# An antibody interface with a RelE/ParE family toxin

The starting design was an antibody Fv that sat against helices and a strand of its target, a type II toxin-antitoxin system RelE/ParE family toxin. All structures and binding changes described here were computed, not measured.

Target sequence: MTRQRARIAFSDAAAKQVEAITSEAELHALDRALVVISVDPEAGELLPGEPAHPRLREYTDTIERVRLLYWTSALGTVIVVAYVEV

Starting design: VH: EVQLVQSGAEVKKPGESLKISCKGSGYFYDVTLDGWVRQMPGKGLEWMGDIRTLFNSTTYSEKFKVQVTISADKSISTAYLQWSSLKASDTAMYYCARPGDSVEMFLNQIFGYWGQGTLVTVSS VL: DIVMTQTPLSLSVTPGQPASISCRSSQSLLNKRGNTLLHWYLQKPGQSPQLLIYKVSNRDSGVPDRFSGSGSGTDFTLKISRVEAEDVGVYYCSQNVQKPWTFGQGTKVEIK

Backbone model:
């Protein structure tokens, strides 16, 4: 099976959330979460939602207290992070 | 195959500026952490800092925080280490490094790939 | 900062004999997820560091099985069951459980 490479992008809102993070512990936790979803874009739970919109997923790390909302492109090659909570 | 290729050796005088580079190729993931490690002549390894290139966030060892600047250019897969004013005490070998590509090493940010090193010599 | 202390700092070994290197950390290297982030690197003469062992006991790809790591908490050991000429160099333990990431002083291994 060919290993897929996922590219990460941030919505404007998520980018601002990331720019506001100054804690090293929170940055490390975010790094780990981003690595998890880039290795496995389906790691997040598929949320119920509107059929006309991107397939939104929720990844939660209860140990590090990180929550990401994201969607993936049709081919799974791009991940767009729409919301970050640390 | 993943490769980290560093810029060539430098011979500089005190007070001069310098920017050395580390170009990566063969990456599988967009998320990466590019680190810099110093080795003074005859000494051990010292982590200087790193950059999270995806959101351009740098972390420095306190020892190096005001002495160097770490930056990156994602469009050419290159990380940089630079000095605005070199000192003789900056004479050292400088390595770049990044996590290995196995799931376990990548998830835990374990340096598995290393550049060949850039020797910087600063003398009068 | 987590201080990593290696012993011995220098080791001269007859080929085919075992070698053992100790690494002690100033605090636990166990993270919140249950991973012990202690790693071993080898720097052969004139070369870059290379990863040998990660997370205490896992050999990196291509590392011979004569290398083994063990330990827990703050005390760790790298063993070479039969030292070969290609094993010459400086061995470093390292932690990345918290920044700044730190290395031990290094143990120089030479053939006698």
């Amino acid at each position: 099976m060919t290993r897929q490479r996922a590219r990460i992008a941030f919505s404007d809102a998520a980018a601002k959330q990331v720019e506001a993070i100054t804690s090293e512990a929170e940055l490390h936790a975010l790094d780990r979460a981003l690595v998890v979803i880039s290795v496995d874009p389906e790691a997040g739970e598929l949320l119920p939602g509107e059929p006309a919109h991107p397939r939104l997923r929720e990844y939660t790390d209860t140990i590090e207290r990180v929550r990401l909302l994201y969607w993936t492109s049709a081919l799974g090659t791009v991940i767009v992070v729409a919301y970050v909570e640390v | 195959e993943v490769q980290l290729v560093q810029s060539g050796a430098e011979v500089k005088k005190p007070g001069e500026s310098l920017k050395i580079s580390c170009k990566g190729s063969g990456y599988f993931y967009d998320v990466t952490l590019d680190g810099w490690v110093r080795q003074m002549p005859g000494k051990g390894l010292e982590w200087m800092g790193d950059i999270r290139t995806l959101f351009n966030s740098t972390t420095y060892s306190e020892k190096f925080k005001v002495q160097v600047t770490i930056s990156a250019d994602k469009s050419i897969s290159t990380a940089y280490l630079q000095w605005s004013s070199l000192k003789a005490s900056d004479t050292a070998m400088y390595y770049c490094a990044r996590p290995g590509d196995s799931v376990e090493m990548f998830l835990n940010q374990i340096f598995g790939y290393w550049g060949q090193g850039t020797l910087v010599t600063v003398s009068s | 900062d987590i201080v990593m202390t290696q012993t011995p700092l220098s080791l001269s070994v007859t080929p085919g004999q075992p070698a053992s290197i100790s690494c002690r950390s100033s605090q636990s290297l166990l993270n919140k997820r249950g991973n012990t982030l202690l790693h071993w690197y080898l720097q052969k003469p004139g070369q870059s560091p290379q990863l040998l062992i990660y997370k205490v006991s896992n050999r990196d790809s291509g590392v011979p099985d004569r290398f083994s790591g063990s330990g827990s908490g703050t005390d760790f050991t790298l063993k070479i069951s039969r030292v070969e000429a290609e094993d010459v160099g400086v061995y470093y333990c390292s932690q990345n459980v918290q920044k700044p990431w730190t290395f031990g002083q290094g143990t120089k291994v030479e053939i006698k």

Numbering is sequential along each chain, with antibody residues marked VH or VL.

VH Leu54 and Phe55 covered a hydrophobic target patch that included Ile8, Phe10, Val18 and Leu30, while CDR-H1 and CDR-H3 lay against target Val35 and Val39. Salt bridges joined VH Arg52 to target Glu24 and VL Arg33 to target Asp61. Each candidate was built from and compared with the incumbent, the best design so far.

## The loops around the target helix

The first candidate combined VH Phe28 to Asp in CDR-H1 with VH Leu107 to Ala in CDR-H3. Its predicted binding fell far below the incumbent's. The phenylalanine had only grazed target Arg5, whereas the leucine had rested on target Val35 and Val36. Lost hydrophobic contact may explain this, but the candidate could not be placed reliably, and neither mutation was tested alone.

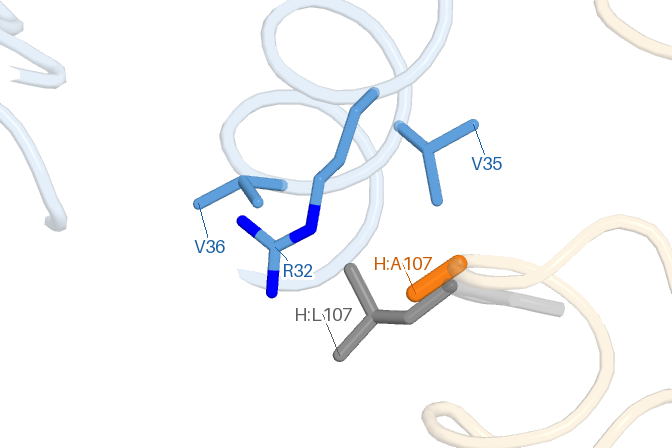
VH Leu107 to Ala, overlaid on the incumbent's pose, with the old side chain gray, the new one orange and target Arg32, Val35 and Val36 blue. Here and below, any dashes link polar atoms that lie close in one sampled model; some don't hold up in repeat predictions, and the text doesn't count them.

With VH Arg52 to Asn in CDR-H2, the modelled interaction was strongly disfavoured. Arginine had paired with target Glu24 and touched target Leu27 and Asp31. The new pose was uncertain, but a short, neutral amide probably served this acidic area poorly.

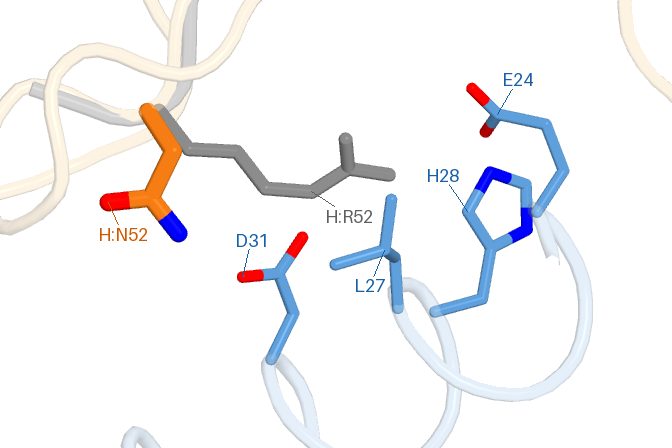
VH Arg52 to Asn, overlaid on the incumbent's pose beside target Glu24, Leu27 and Asp31.

VL Arg33 to Asn in CDR-L1 was predicted to bind much more weakly. Besides bridging to target Asp61, arginine had lain against target Ile63 and the like-charged Arg32. Asparagine may have lacked the reach, although no dependable structure emerged.

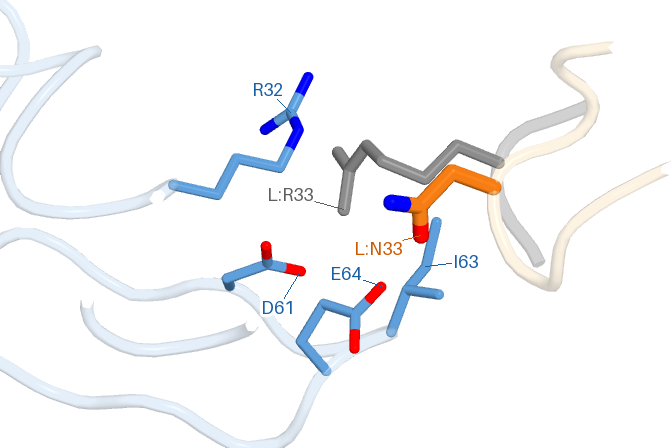
VL Arg33 to Asn, overlaid on the incumbent's pose near target Arg32, Asp61 and Ile63.

VL Lys99 to Asn in CDR-L3 hurt computed binding badly. Lysine had merely brushed target Glu24, and the candidate's placement was unresolved, so the contacts did not explain so large a loss.

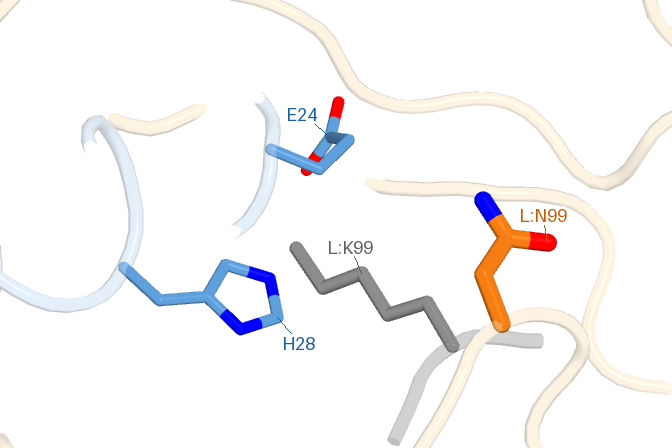
VL Lys99 to Asn, overlaid on the incumbent's pose near target Glu24 and His28.

VL Arg33 to Lys greatly underperformed the incumbent in predicted binding. No trustworthy pose showed whether the bridge to target Asp61 survived. Positive charge alone was apparently insufficient, so arginine's shape or hydrogen bonding may have mattered.

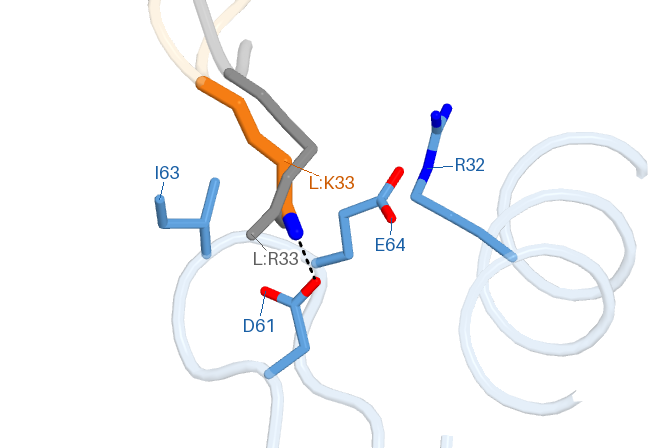
VL Arg33 to Lys, with target Arg32, Asp61, Ile63 and Glu64.

Under VH Tyr29 to Lys in CDR-H1, the predicted interaction was heavily disfavoured. The ring had leaned on target Ser38 and Val39. A positive charge near target Arg5 may have been unwelcome, though the new geometry was uncertain. The starting design remained the incumbent.

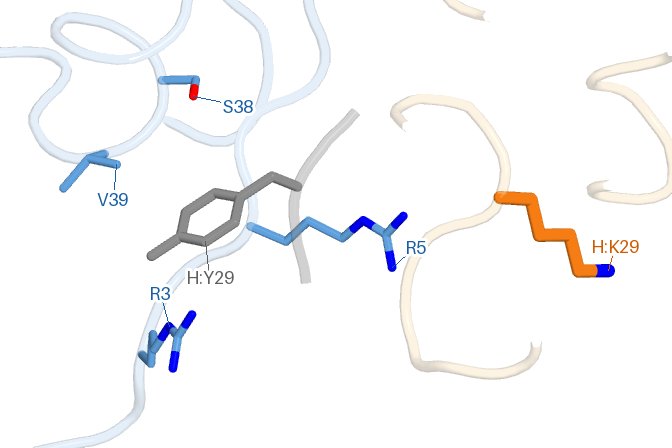
VH Tyr29 to Lys, overlaid on the incumbent's pose among target Arg3, Arg5, Ser38 and Val39.

## CDR-H2 and the hydrophobic patch

VH Phe55 to Tyr was predicted to bind far more tightly and became the incumbent. Phenylalanine had contacted target Phe10, Val18, Leu30 and Leu34. Tyrosine kept target Val18 and Leu30, reached Leu27 and hydrogen-bonded to Asp31, suggesting that a ring with a polar tip suited the patch's acidic rim. Elsewhere, VL Arg33 gained contact with target Glu64, and VH Leu107 left target Val36.

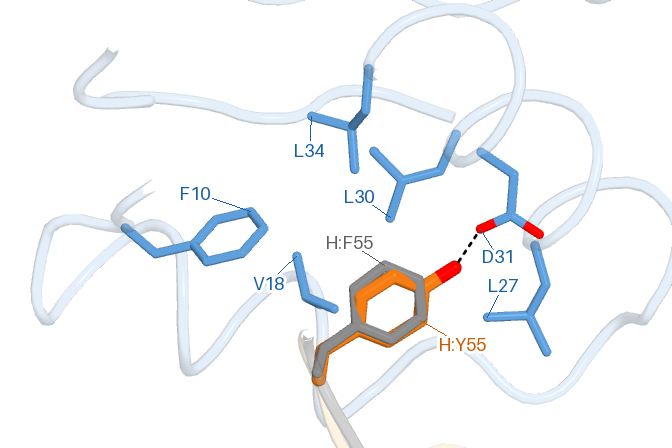
VH Phe55 to Tyr, with target Phe10, Val18, Leu27, Leu30 and Asp31.

VH Leu54 to Val sharply hurt modelled binding and was dropped. Leucine had spanned target Ile8 and Phe10, but the shorter valine reached only Phe10. VH Val31 picked up target Ile8, apparently without making up the loss.

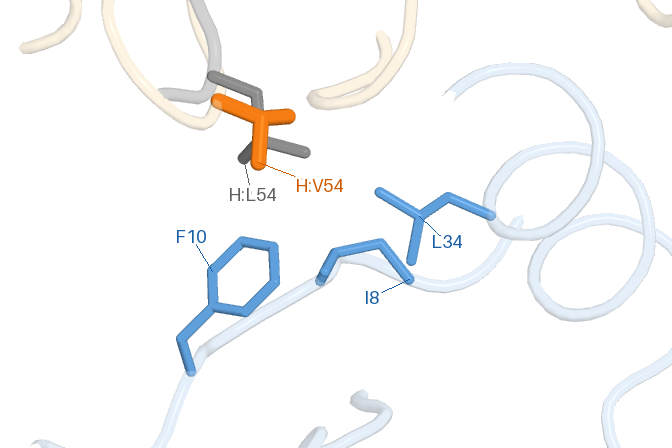
VH Leu54 to Val, with target Ile8, Phe10 and Leu34.

VH Ser57 to Lys outperformed the incumbent in predicted binding and was carried forward. Serine had scarcely reached target Leu27. Lysine lay along target Leu27 and Glu19 and hydrogen-bonded to the backbone of target Glu19 and Ile21. Its length probably brought the amino group to carbonyls beyond serine's range.

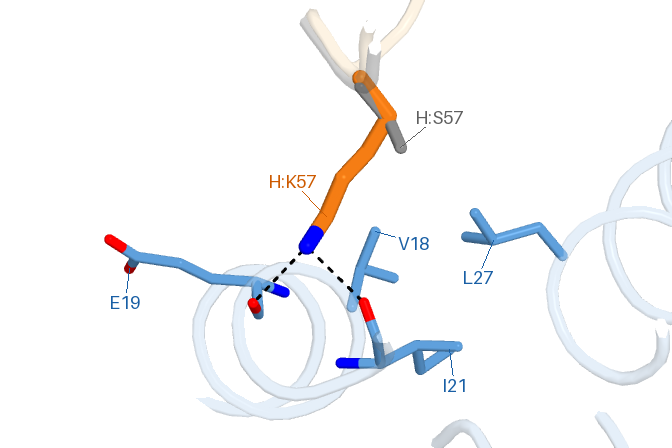
VH Ser57 to Lys, with target Val18, Glu19, Ile21 and Leu27.

## CDR-H1 and CDR-H3

With VH Asp30 to Lys, the computed interaction was strongly disfavoured, and the incumbent stayed. Aspartate had sat against target Arg7 and hydrogen-bonded to the backbone of target Ile8. Lysine found no lasting partner, plausibly because that arginine repelled it. The pose shifted, separating VH Tyr55 from target Leu27 and VH Val103 from target Val39.

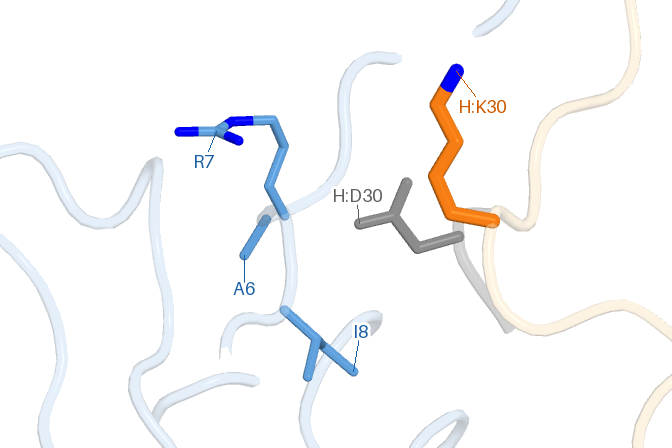
VH Asp30 to Lys, with target Ala6, Arg7 and Ile8.

The candidate pairing VH Tyr29 to Ser with VH Phe106 to Leu was expected to bind more tightly and became the incumbent. The tyrosine had by then contacted target Arg5 and Val39, whereas serine only skimmed Arg5. Leucine kept phenylalanine's contact with target Val35.

Backbone hydrogen bonds appeared between VH Asp101 and target Arg5 and between VH Leu107 and target His28, while VH Gln109 lost its bond to that histidine. Smaller side chains may have let CDR-H3 settle differently, but neither mutation could be credited alone.

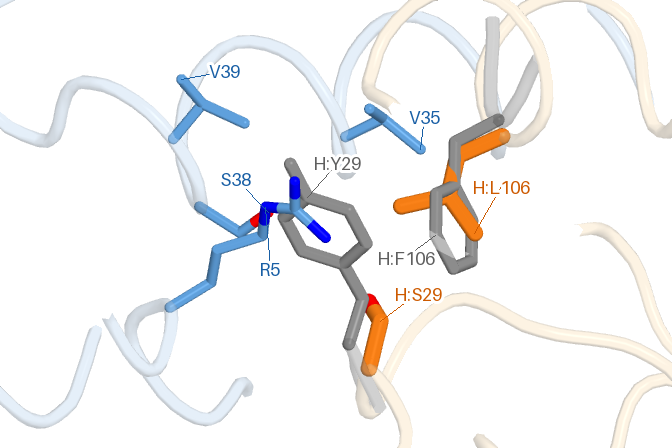
VH Tyr29 to Ser and VH Phe106 to Leu, with target Arg5, Val35, Ser38 and Val39.

## Polar contacts across VH and VL

VH Tyr55 to Leu together with VL Arg33 to Gln was roughly neutral for predicted binding and was not kept. Leucine retained target Phe10, Val18 and Leu30 but lost Leu27 and the Asp31 hydrogen bond. Glutamine traded salt bridges with target Asp61 and Glu64 for a hydrogen bond to Glu64.

New bonds from VH Lys57 to the target Val18 backbone and from VH Asn108 to target Arg32 may have compensated, although CDR-H3 lost contacts with target His28. In this combination, neither the hydroxyl nor the charge seemed indispensable.

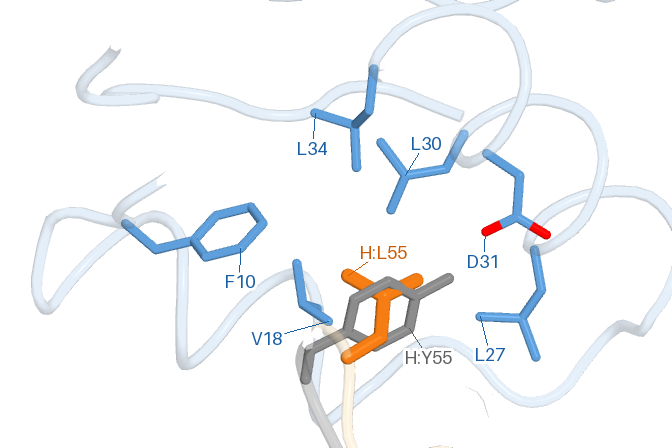
VH Tyr55 to Leu, with target Phe10, Val18, Leu27, Leu30 and Asp31.

VH Tyr27 to Phe in CDR-H1 roughly paralleled the incumbent in modelled binding and was set aside. Tyrosine had touched target Gln4 and hydrogen-bonded to the target Arg5 backbone. Phenylalanine, lacking the hydroxyl, met target Thr2 instead, and VH Leu107 and Gln109 lost contacts with target His28. These interactions appeared to be replaceable.

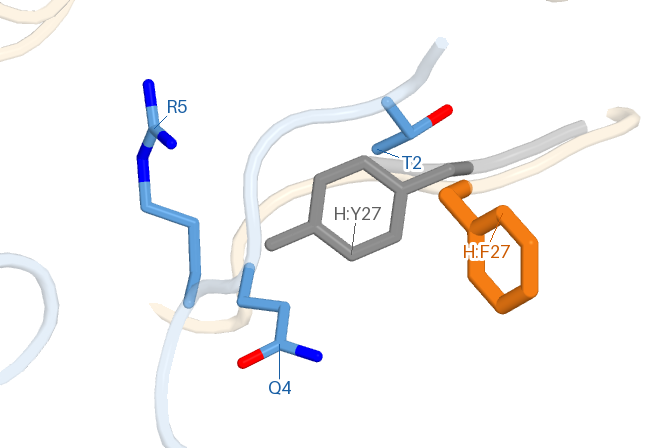
VH Tyr27 to Phe, with target Thr2, Gln4 and Arg5.

Under VL Lys99 to Tyr, the predicted interaction was essentially unaffected, so lysine stayed. In this incumbent, lysine formed a salt bridge with target Glu24. Tyrosine kept contact without the charge, while VH Arg52 and Thr59 lost their polar bonds to that glutamate. New packing there by VH Thr59, and a hydrogen bond from VH Gln109 to target His28, may have offset this.

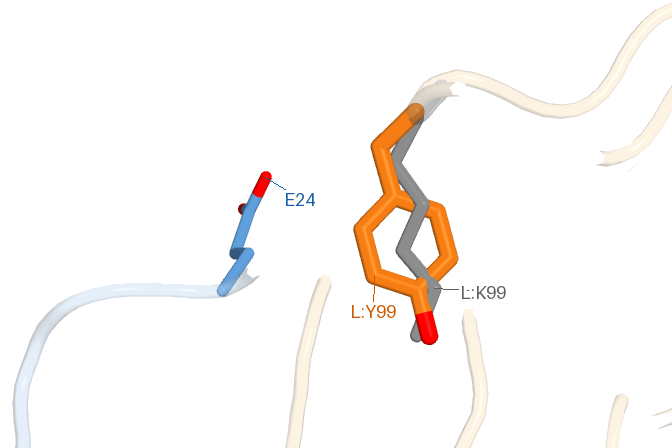
VL Lys99 to Tyr, with target Glu24.

VH Arg52 to Lys was predicted to bind about as well as the incumbent and did not replace it. Arginine had bridged target Glu24 and Asp31 and touched Leu27. Lysine held only target Asp31, and CDR-H3 contacts with target His28 again dropped away. Set beside the asparagine result, this suggested that a long, positive side chain sufficed, although the backgrounds differed.

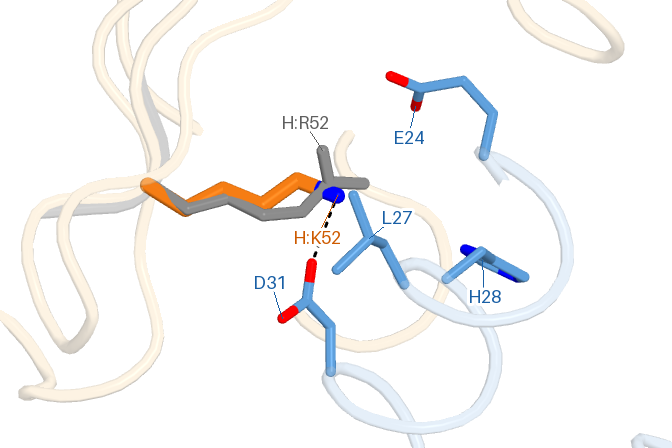
VH Arg52 to Lys, with target Glu24, Leu27, His28 and Asp31.

## The whole interface

The best design carried VH Tyr29 to Ser, Phe55 to Tyr, Ser57 to Lys and Phe106 to Leu. Its interface was modelled with confidence, and its predicted binding far exceeded that of the starting design.

Final design: VH: EVQLVQSGAEVKKPGESLKISCKGSGYFSDVTLDGWVRQMPGKGLEWMGDIRTLYNKTTYSEKFKVQVTISADKSISTAYLQWSSLKASDTAMYYCARPGDSVEMLLNQIFGYWGQGTLVTVSS VL: DIVMTQTPLSLSVTPGQPASISCRSSQSLLNKRGNTLLHWYLQKPGQSPQLLIYKVSNRDSGVPDRFSGSGSGTDFTLKISRVEAEDVGVYYCSQNVQKPWTFGQGTKVEIK

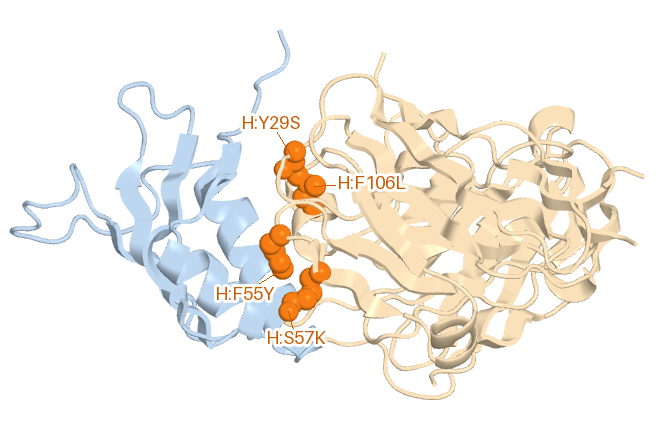
The final complex, with the target pale blue, the antibody pale orange and side chains that differ from the start as orange spheres.

On the hydrophobic patch, the predictions favoured leucine's reach at VH 54 and tyrosine over phenylalanine at VH 55. Around it, they favoured a long, positive residue at VH 52 facing target Asp31, lysine at VH 57 reaching the target backbone, and aspartate at VH 30 beside target Arg7. Serine at VH 29 and leucine at VH 106 were preferred as a pair, with VH Leu106 and Leu107 covering target Val35.

Facing the target's acidic residues, arginine suited VL 33, with glutamine tolerated alongside VH Leu55, and VL 99 accepted lysine or tyrosine. The predictions argued against asparagine at VH 52, VL 33 or VL 99, lysine at VH 29, VH 30 or VL 33, valine at VH 54, and the pairing of VH Asp28 with VH Ala107.